A minibinder against a bacterial DUF2281 domain-containing protein

The binder covers a largely helical surface of a bacterial DUF2281 domain-containing protein, where nonpolar side chains lie among charged ones and an adjoining loop extends the site. The binder has 69 residues, arranged as three helices and a tail. All structures and binding changes described here are computed predictions, not measurements.

Target sequence: MQVTFELPDEVVTQLQPFEDKLPQILALGLREFKAIAQEGFSGMAEVLEFLASLPNPEAIIALRPSKTLQAQLSMLLEKNRTGDLTPDEEKRWQHYQYLEHIVRMAKARAFLKLNDSQTP

Starting binder sequence: MRLTPDEERVFDRFLQGAGFPEFSRAELRMLMRVLDRIARDGSPEQKRRYAEYDERPAPFFTPPAAARQ

A model of the two together, with the target as the first chain:
Amino acid sequence: MQVTFELPDEVVTQLQPFEDKLPQILALGLREFKAIAQEGFSGMAEVLEFLASLPNPEAIIALRPSKTLQAQLSMLLEKNRTGDLTPDEEKRWQHYQYLEHIVRMAKARAFLKLNDSQTP
Amino acid sequence: MRLTPDEERVFDRFLQGAGFPEFSRAELRMLMRVLDRIARDGSPEQKRRYAEYDERPAPFFTPPAAARQ
Repeated sequence: MQVTFELPDEVVTQLQPFEDKLPQILALGLREFKAIAQEGFSGMAEVLEFLASLPNPEAIIALRPSKTLQAQLSMLLEKNRTGDLTPDEEKRWQHYQYLEHIVRMAKARAFLKLNDSQTP
Repeated sequence: MRLTPDEERVFDRFLQGAGFPEFSRAELRMLMRVLDRIARDGSPEQKRRYAEYDERPAPFFTPPAAARQ
């Protein structure tokens, strides 16, 4: 079955060397998304989509990473502390640090909202 | 980037592990502005201090004020 969709030019450029392997790349990505999704929030996109749905402040404060994301973060943290990160792992570590920052800001705002609702 | 003395105090308390309930509402709003400004426009030293906070178990994993609730 043939599927057609549009991609940003910079993504298409990156895919050119792998054009004959696109079905395998998609199958790997789909498998990864399915495995992560079954245990909760697993990556930046899912957290950002959750926050964009404008959830209740209580739901924002309760936000937790999945066991899989926790394991990845723990591995990256240890490698960062020992200096063993590869260039790709360094980029992933930086992305997760920014995700932590975004979630921290969201939780702080949710905390303020809950305290404001308790004001007479 | 230059922080006022109050902004530096709030940032230091955060880096030392103070949870959100330990800040007044005004202090928490100040902290939110400070963290956002550092993430965008902080000096290399300010960004390094903030990044080192994440070398602990990240607050994303830690329940807020669970012992007090």

In the starting model, binder Phe20, Pro21 and the second helix cover the target from His101 to Asp116. The first and third helices converge on target Arg104, while the tail reaches target Pro65, Leu73 and Glu100. All mutations are in the binder, and each mutant is built from and compared with the best design so far, initially the starting sequence.

Against the target, the Leu28→Phe/Asp54→Tyr/Glu55→Trp mutant is predicted to perform far worse. Originally, Leu28 rests on target Phe111 and Leu112, Asp54 forms a salt bridge with target Arg104, and Glu55 hydrogen-bonds to target Asn80. The mutant cannot be placed reliably, and either added bulk or lost polar pairing could be responsible.

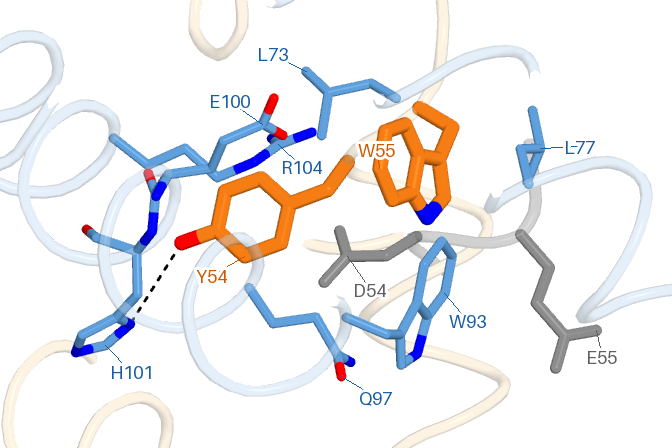
Asp54→Tyr/Glu55→Trp near target Leu77 and Arg104, with old side chains gray, new ones orange and target residues blue. These views use one predicted model apiece and draw its polar contacts as dashes; only those that persist from model to model count as bonds in the text.

According to the prediction, Phe60→Met makes the binder about as good at holding the target as before. The ring lies against target Glu100, whereas methionine finds no lasting partner, suggesting that this contact contributes little. The mutation is not kept.

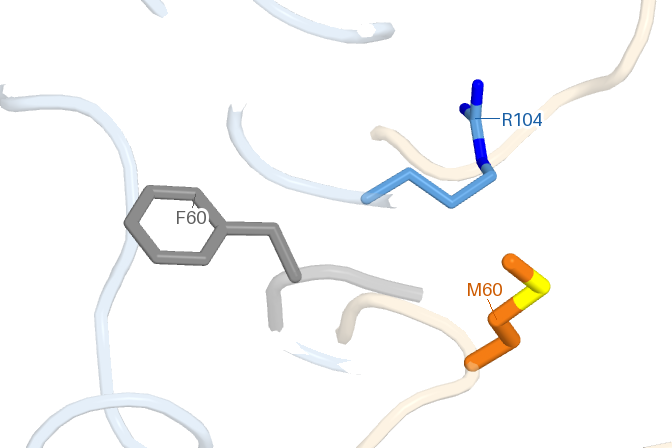
Phe60→Met near target Arg104, with the old binder laid onto the new pose.

Following Met32→Arg, the modelled complex is far less stable. Methionine sits against target Met105, Ala108 and Arg109, and the mutant has no dependable binding position. A positive charge is probably unwelcome in this partly nonpolar patch beside another arginine.

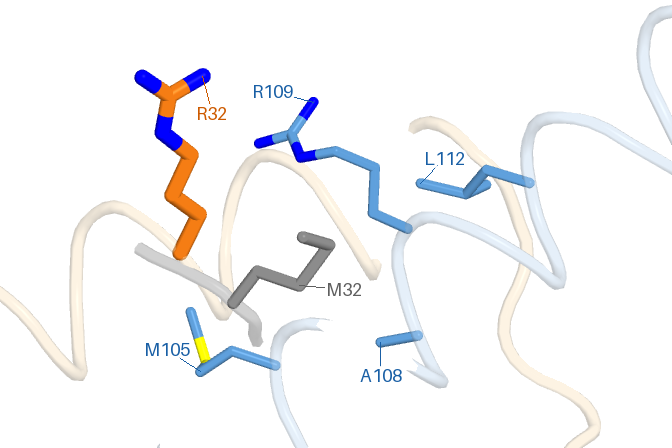
Met32→Arg overlaid on the earlier pose, near target Met105, Ala108 and Arg109.

The computed effect of Phe20→Gln/Arg56→Tyr/Phe60→Asp on binding is strongly negative. Phe20 originally covers target Lys107, Ala108 and Phe111, while Arg56 only grazes target Leu77. Losing that aromatic cover, or bringing aspartate near target Glu100, could be costly, but the mutant's placement is too uncertain to tell.

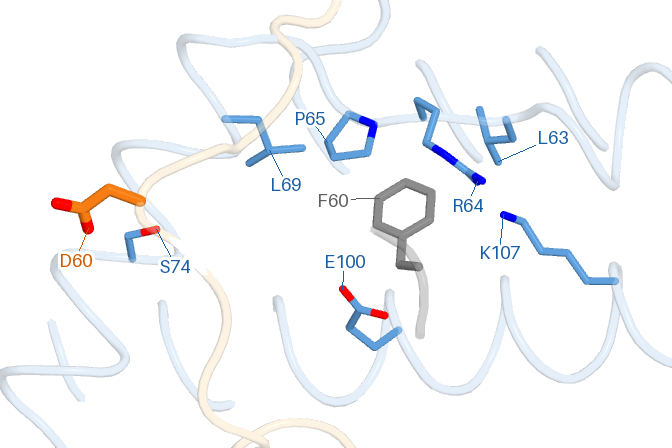
Phe60→Asp overlaid on the earlier pose, near target Pro65, Glu100 and Lys107.

Swapping in Pro21→Ser/Arg25→Asp/Leu35→Val is expected to give a far weaker binder. Pro21 normally touches target Phe111, Arg25 pairs with target Asp116, and Leu35 brushes target Met105. No trustworthy arrangement emerges; repulsion between the aspartates is plausible, though not isolated from the other changes.

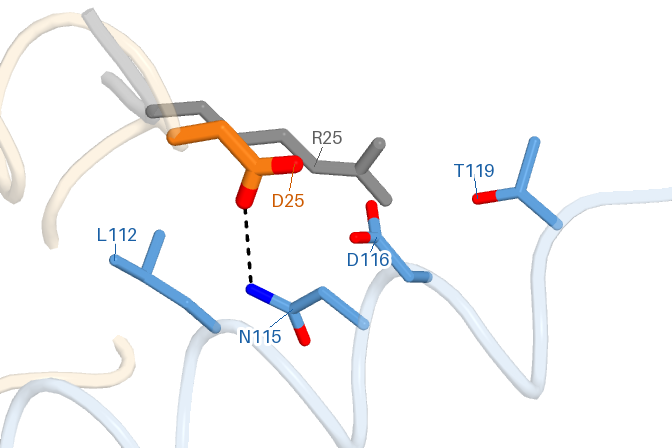
Arg25→Asp near target Leu112 and Asp116.

Against the target, the Leu35→Arg mutant fares far worse in the model. Leucine makes only glancing contact with target His101, Arg104 and Met105, yet its replacement leaves the docking unresolved. The space may be ill suited to a long, charged side chain.

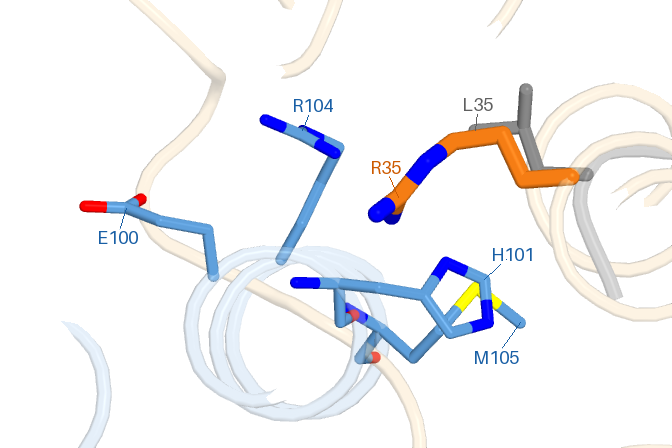
Leu35→Arg overlaid on the earlier pose, near target His101, Arg104 and Met105.

According to the prediction, Tyr50→Ala makes the binder far worse at holding the target. Tyrosine lies against target His101 and hydrogen-bonds to both it and target Arg104. Alanine has neither ring nor hydroxyl, which probably explains why no convincing complex is found.

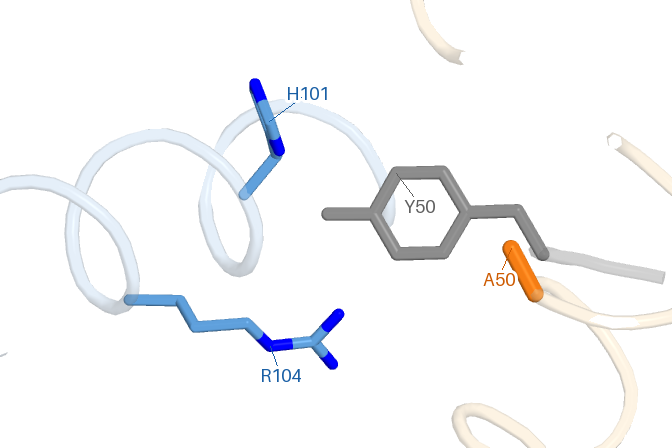
Tyr50→Ala beside target His101 and Arg104.

Following Phe14→Lys/Arg25→Tyr/Met32→Glu, the predicted complex is much less stable, and its geometry is uncertain. Lysine replaces a ring lying on target Arg104 with a like charge, tyrosine cannot keep the salt bridge to target Asp116, and glutamate puts charge where methionine meets target Ala108. Any of these could contribute.

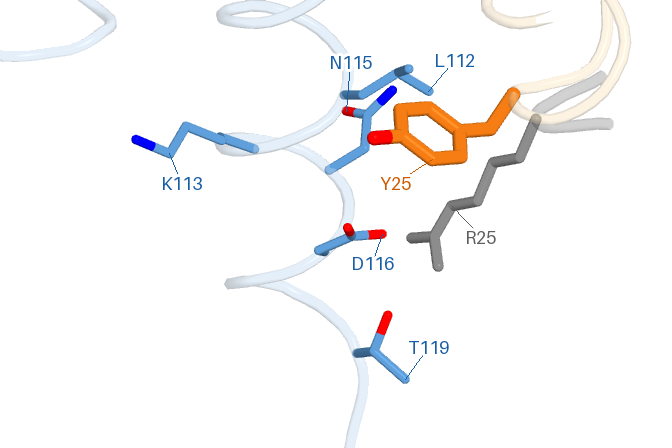
Arg25→Tyr overlaid on the earlier pose, near target Leu112 and Asp116.

The computed effect of Phe14→Asp/Arg29→Tyr/Phe61→Tyr is negative for binding. These mutations remove the ring on target Arg104, forfeit Arg29's salt bridge to target Asp116, and add a hydroxyl to the ring touching target Pro65 and Leu73. Without a reliable structure, the new contacts remain unknown.

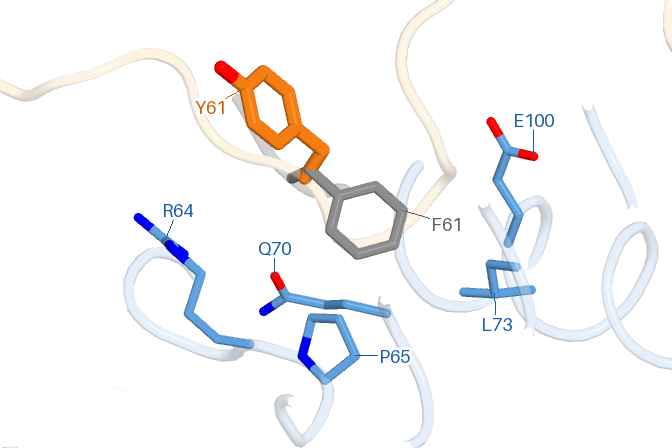
Phe61→Tyr near target Pro65 and Leu73.

Swapping in Asp54→Leu/Phe60→Met/Phe61→Gln is predicted to weaken binding greatly, leaving no well-defined complex. Since Phe60→Met alone is tolerated, suspicion falls on losing Asp54's salt bridge to target Arg104 or Phe61's nonpolar contact with target Pro65 and Leu73.

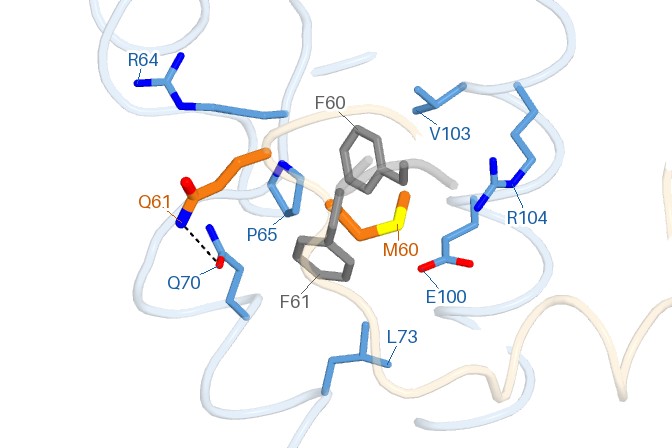
Phe60→Met/Phe61→Gln near target Pro65, Leu73 and Glu100.

Against the target, Leu28→Phe alone is predicted to perform far worse. Leucine fits against target Phe111 and Leu112, where a larger, rigid ring may lack room, and the mutant finds no secure position. This mutation could suffice to explain the earlier loss with Leu28→Phe/Asp54→Tyr/Glu55→Trp.

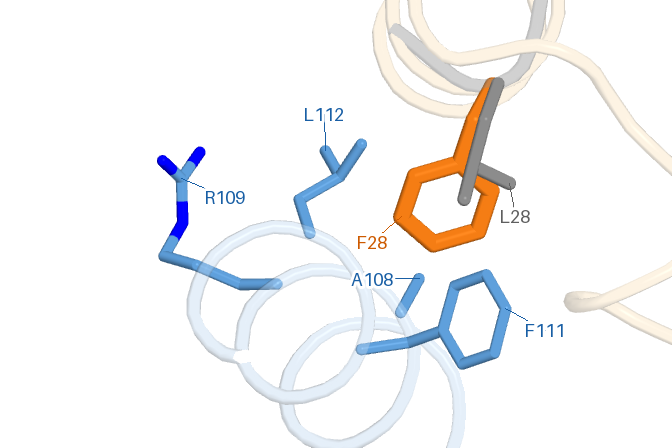
Leu28→Phe overlaid on the earlier pose, near target Phe111 and Leu112.

According to the prediction, Phe14→Ala/Tyr53→Glu/Pro59→Tyr makes the binder worse at holding the target. Phe14 and Tyr53 both lean on target Arg104, and neither replacement keeps a stable contact. Position 59 trades a faint touch on target Glu100 for equally faint ones on target Pro65 and Lys107. The binder shifts: its Ala51 meets target Gln97, and its Glu52 takes over Glu55's hydrogen bond to target Asn80. These gains apparently do not make up for the losses.

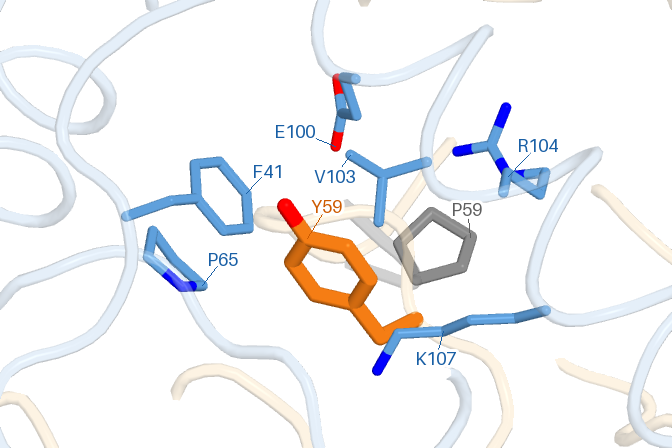
Pro59→Tyr near target Pro65, Glu100 and Lys107.

Following Pro21→Ile/Ala39→Asn/Tyr50→Asp, the modelled complex is far less stable and has no clear arrangement. Pro21 originally meets target Phe111, while Ala39 and Tyr50 contact target His101. Loss of the tyrosine is a likely cause, given Tyr50→Ala, although the other mutations may contribute.

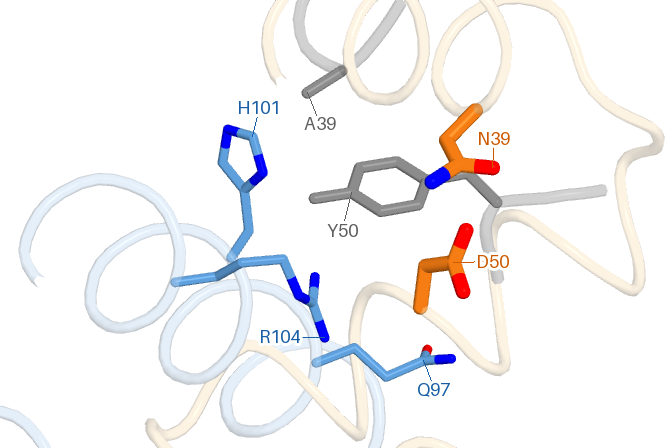
Ala39→Asn/Tyr50→Asp overlaid on the earlier pose, near target Gln97, His101 and Arg104.

The computed effect of Leu35→Tyr on binding is sharply negative. Leucine's light contact with target His101, Arg104 and Met105 gives way to an uncertain placement. Together with the arginine result, this suggests little tolerance for larger, more polar side chains here.

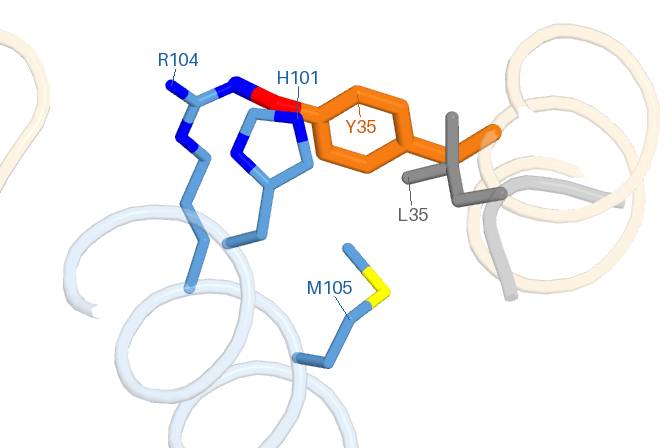
Leu35→Tyr beside target His101, Arg104 and Met105.

Swapping in Phe14→Asn is expected to leave a far weaker binder, with no settled position on the target. The ring probably offers target Arg104 a flat, electron-rich surface that asparagine cannot. Every mutant lacking it does worse, though the contacts do not explain why the combinations containing Ala14 or Asp14 suffer less.

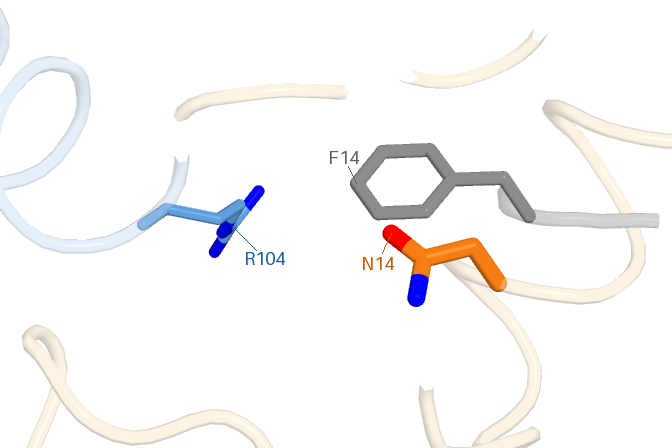
Phe14→Asn beside target Arg104.

Against the target, the Ala39→Glu/Phe60→Trp/Ala67→Glu mutant is predicted to perform better, and it becomes the best design so far. Glu39 keeps alanine's contact with target His101 and adds target Tyr98; Trp60 keeps target Glu100 and reaches target Leu73. Position 67 has no persistent partner before or after. Binder Ala51 gains a backbone hydrogen bond to target Gln97, while binder Glu55 leaves target Leu77. The larger side chains plausibly cover more surface, but no single mutation can be credited, and all three carry forward.

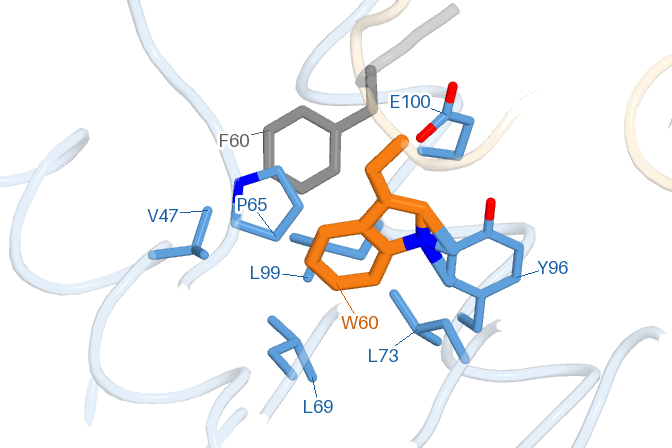
Phe60→Trp near target Leu69, Leu73 and Glu100.

According to the prediction, Pro57→Tyr makes this binder better at holding the target, and it is kept. Proline skims target Leu77 and Arg81, whereas tyrosine makes no consistent contact, so the benefit seems indirect. Binder Asp54 gains a hydrogen bond to target Gln97 and escapes the like charge of target Glu100. Binder Pro59 settles against target Glu100, and binder Phe61 against target Leu69. Removing proline's backbone constraint from the third helix may let the tail seat better.

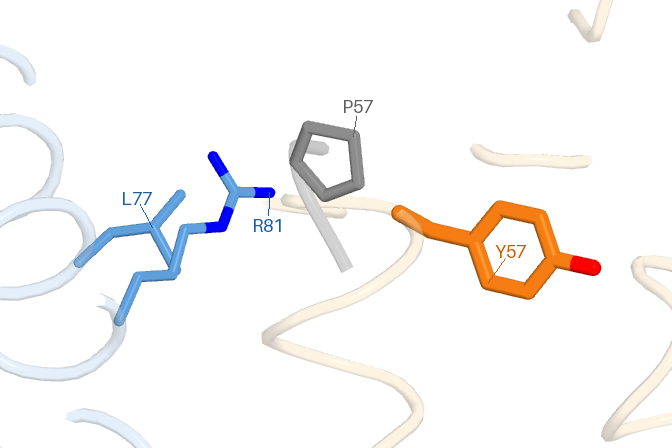
Pro57→Tyr near target Leu77 and Arg81.

Following Met32→Leu/Asp54→His/Phe61→Val, the modelled complex is far less stable than that of the best design so far. Leu32 loses methionine's contact with target Arg109. His54 hydrogen-bonds to target Glu100 but lacks the salt bridge to target Arg104. Phe61 by now nestles among target Val47, Leu63, Arg64, Pro65, Leu69, Leu99 and Val103, whereas Val61 touches only target Leu73 and Ser74. Vacating that mostly nonpolar pocket is probably costly, though its share cannot be separated.

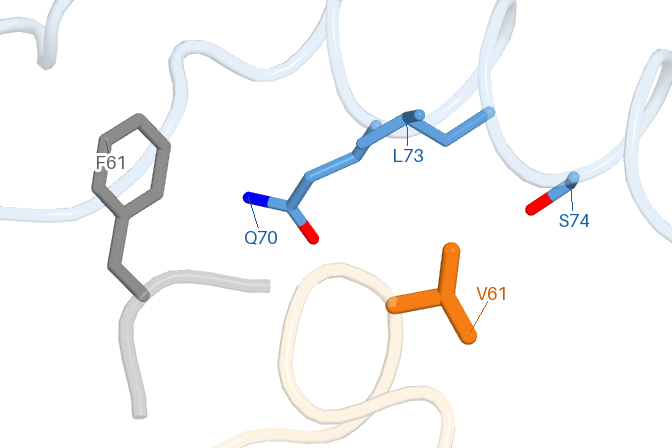
Phe61→Val near target Gln70, Leu73 and Ser74, with the old binder laid onto the new pose.

The best design overall carries Ala39→Glu/Pro57→Tyr/Phe60→Trp/Ala67→Glu. It is predicted to bind far better than the starting design, through a confidently modelled interface.

Final binder sequence: MRLTPDEERVFDRFLQGAGFPEFSRAELRMLMRVLDRIERDGSPEQKRRYAEYDERYAPWFTPPAAERQ

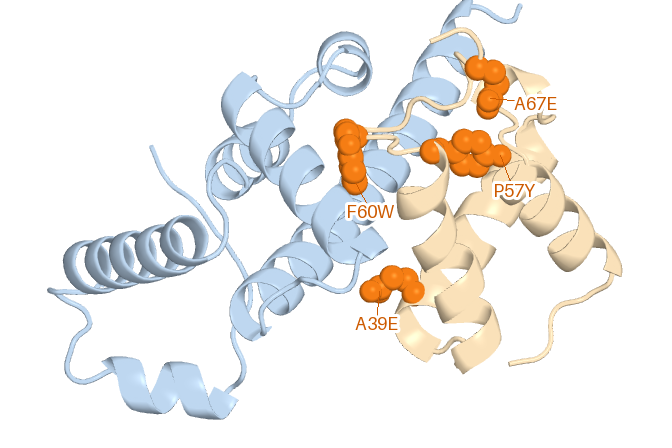
The final complex, with the target pale blue, the binder pale orange and side chains that differ from the start as orange spheres.

The predictions favor a binder that surrounds target Arg104 with aromatic rings at positions 14, 50 and 53 and an acid at 54, with Tyr50 also hydrogen-bonding to target His101. Single mutations support Phe14 and Tyr50 most directly. Along target Met105 to Leu112, they favor nonpolar side chains of moderate size, Leu28, Met32 and Leu35, flanked by Phe20 and Pro21, with binder Arg25 pairing with target Asp116.

The predicted gains accompany glutamate at 39, tyrosine instead of proline at 57, and large aromatics in the tail, where Trp60 ends up against target Leu73, Leu77 and Trp93 and Phe61 fills the neighbouring pocket. The changes to avoid are removing the rings at 14 or 50, introducing charge at 32, and enlarging the leucines at 28 or 35, even where the original contact looks slight.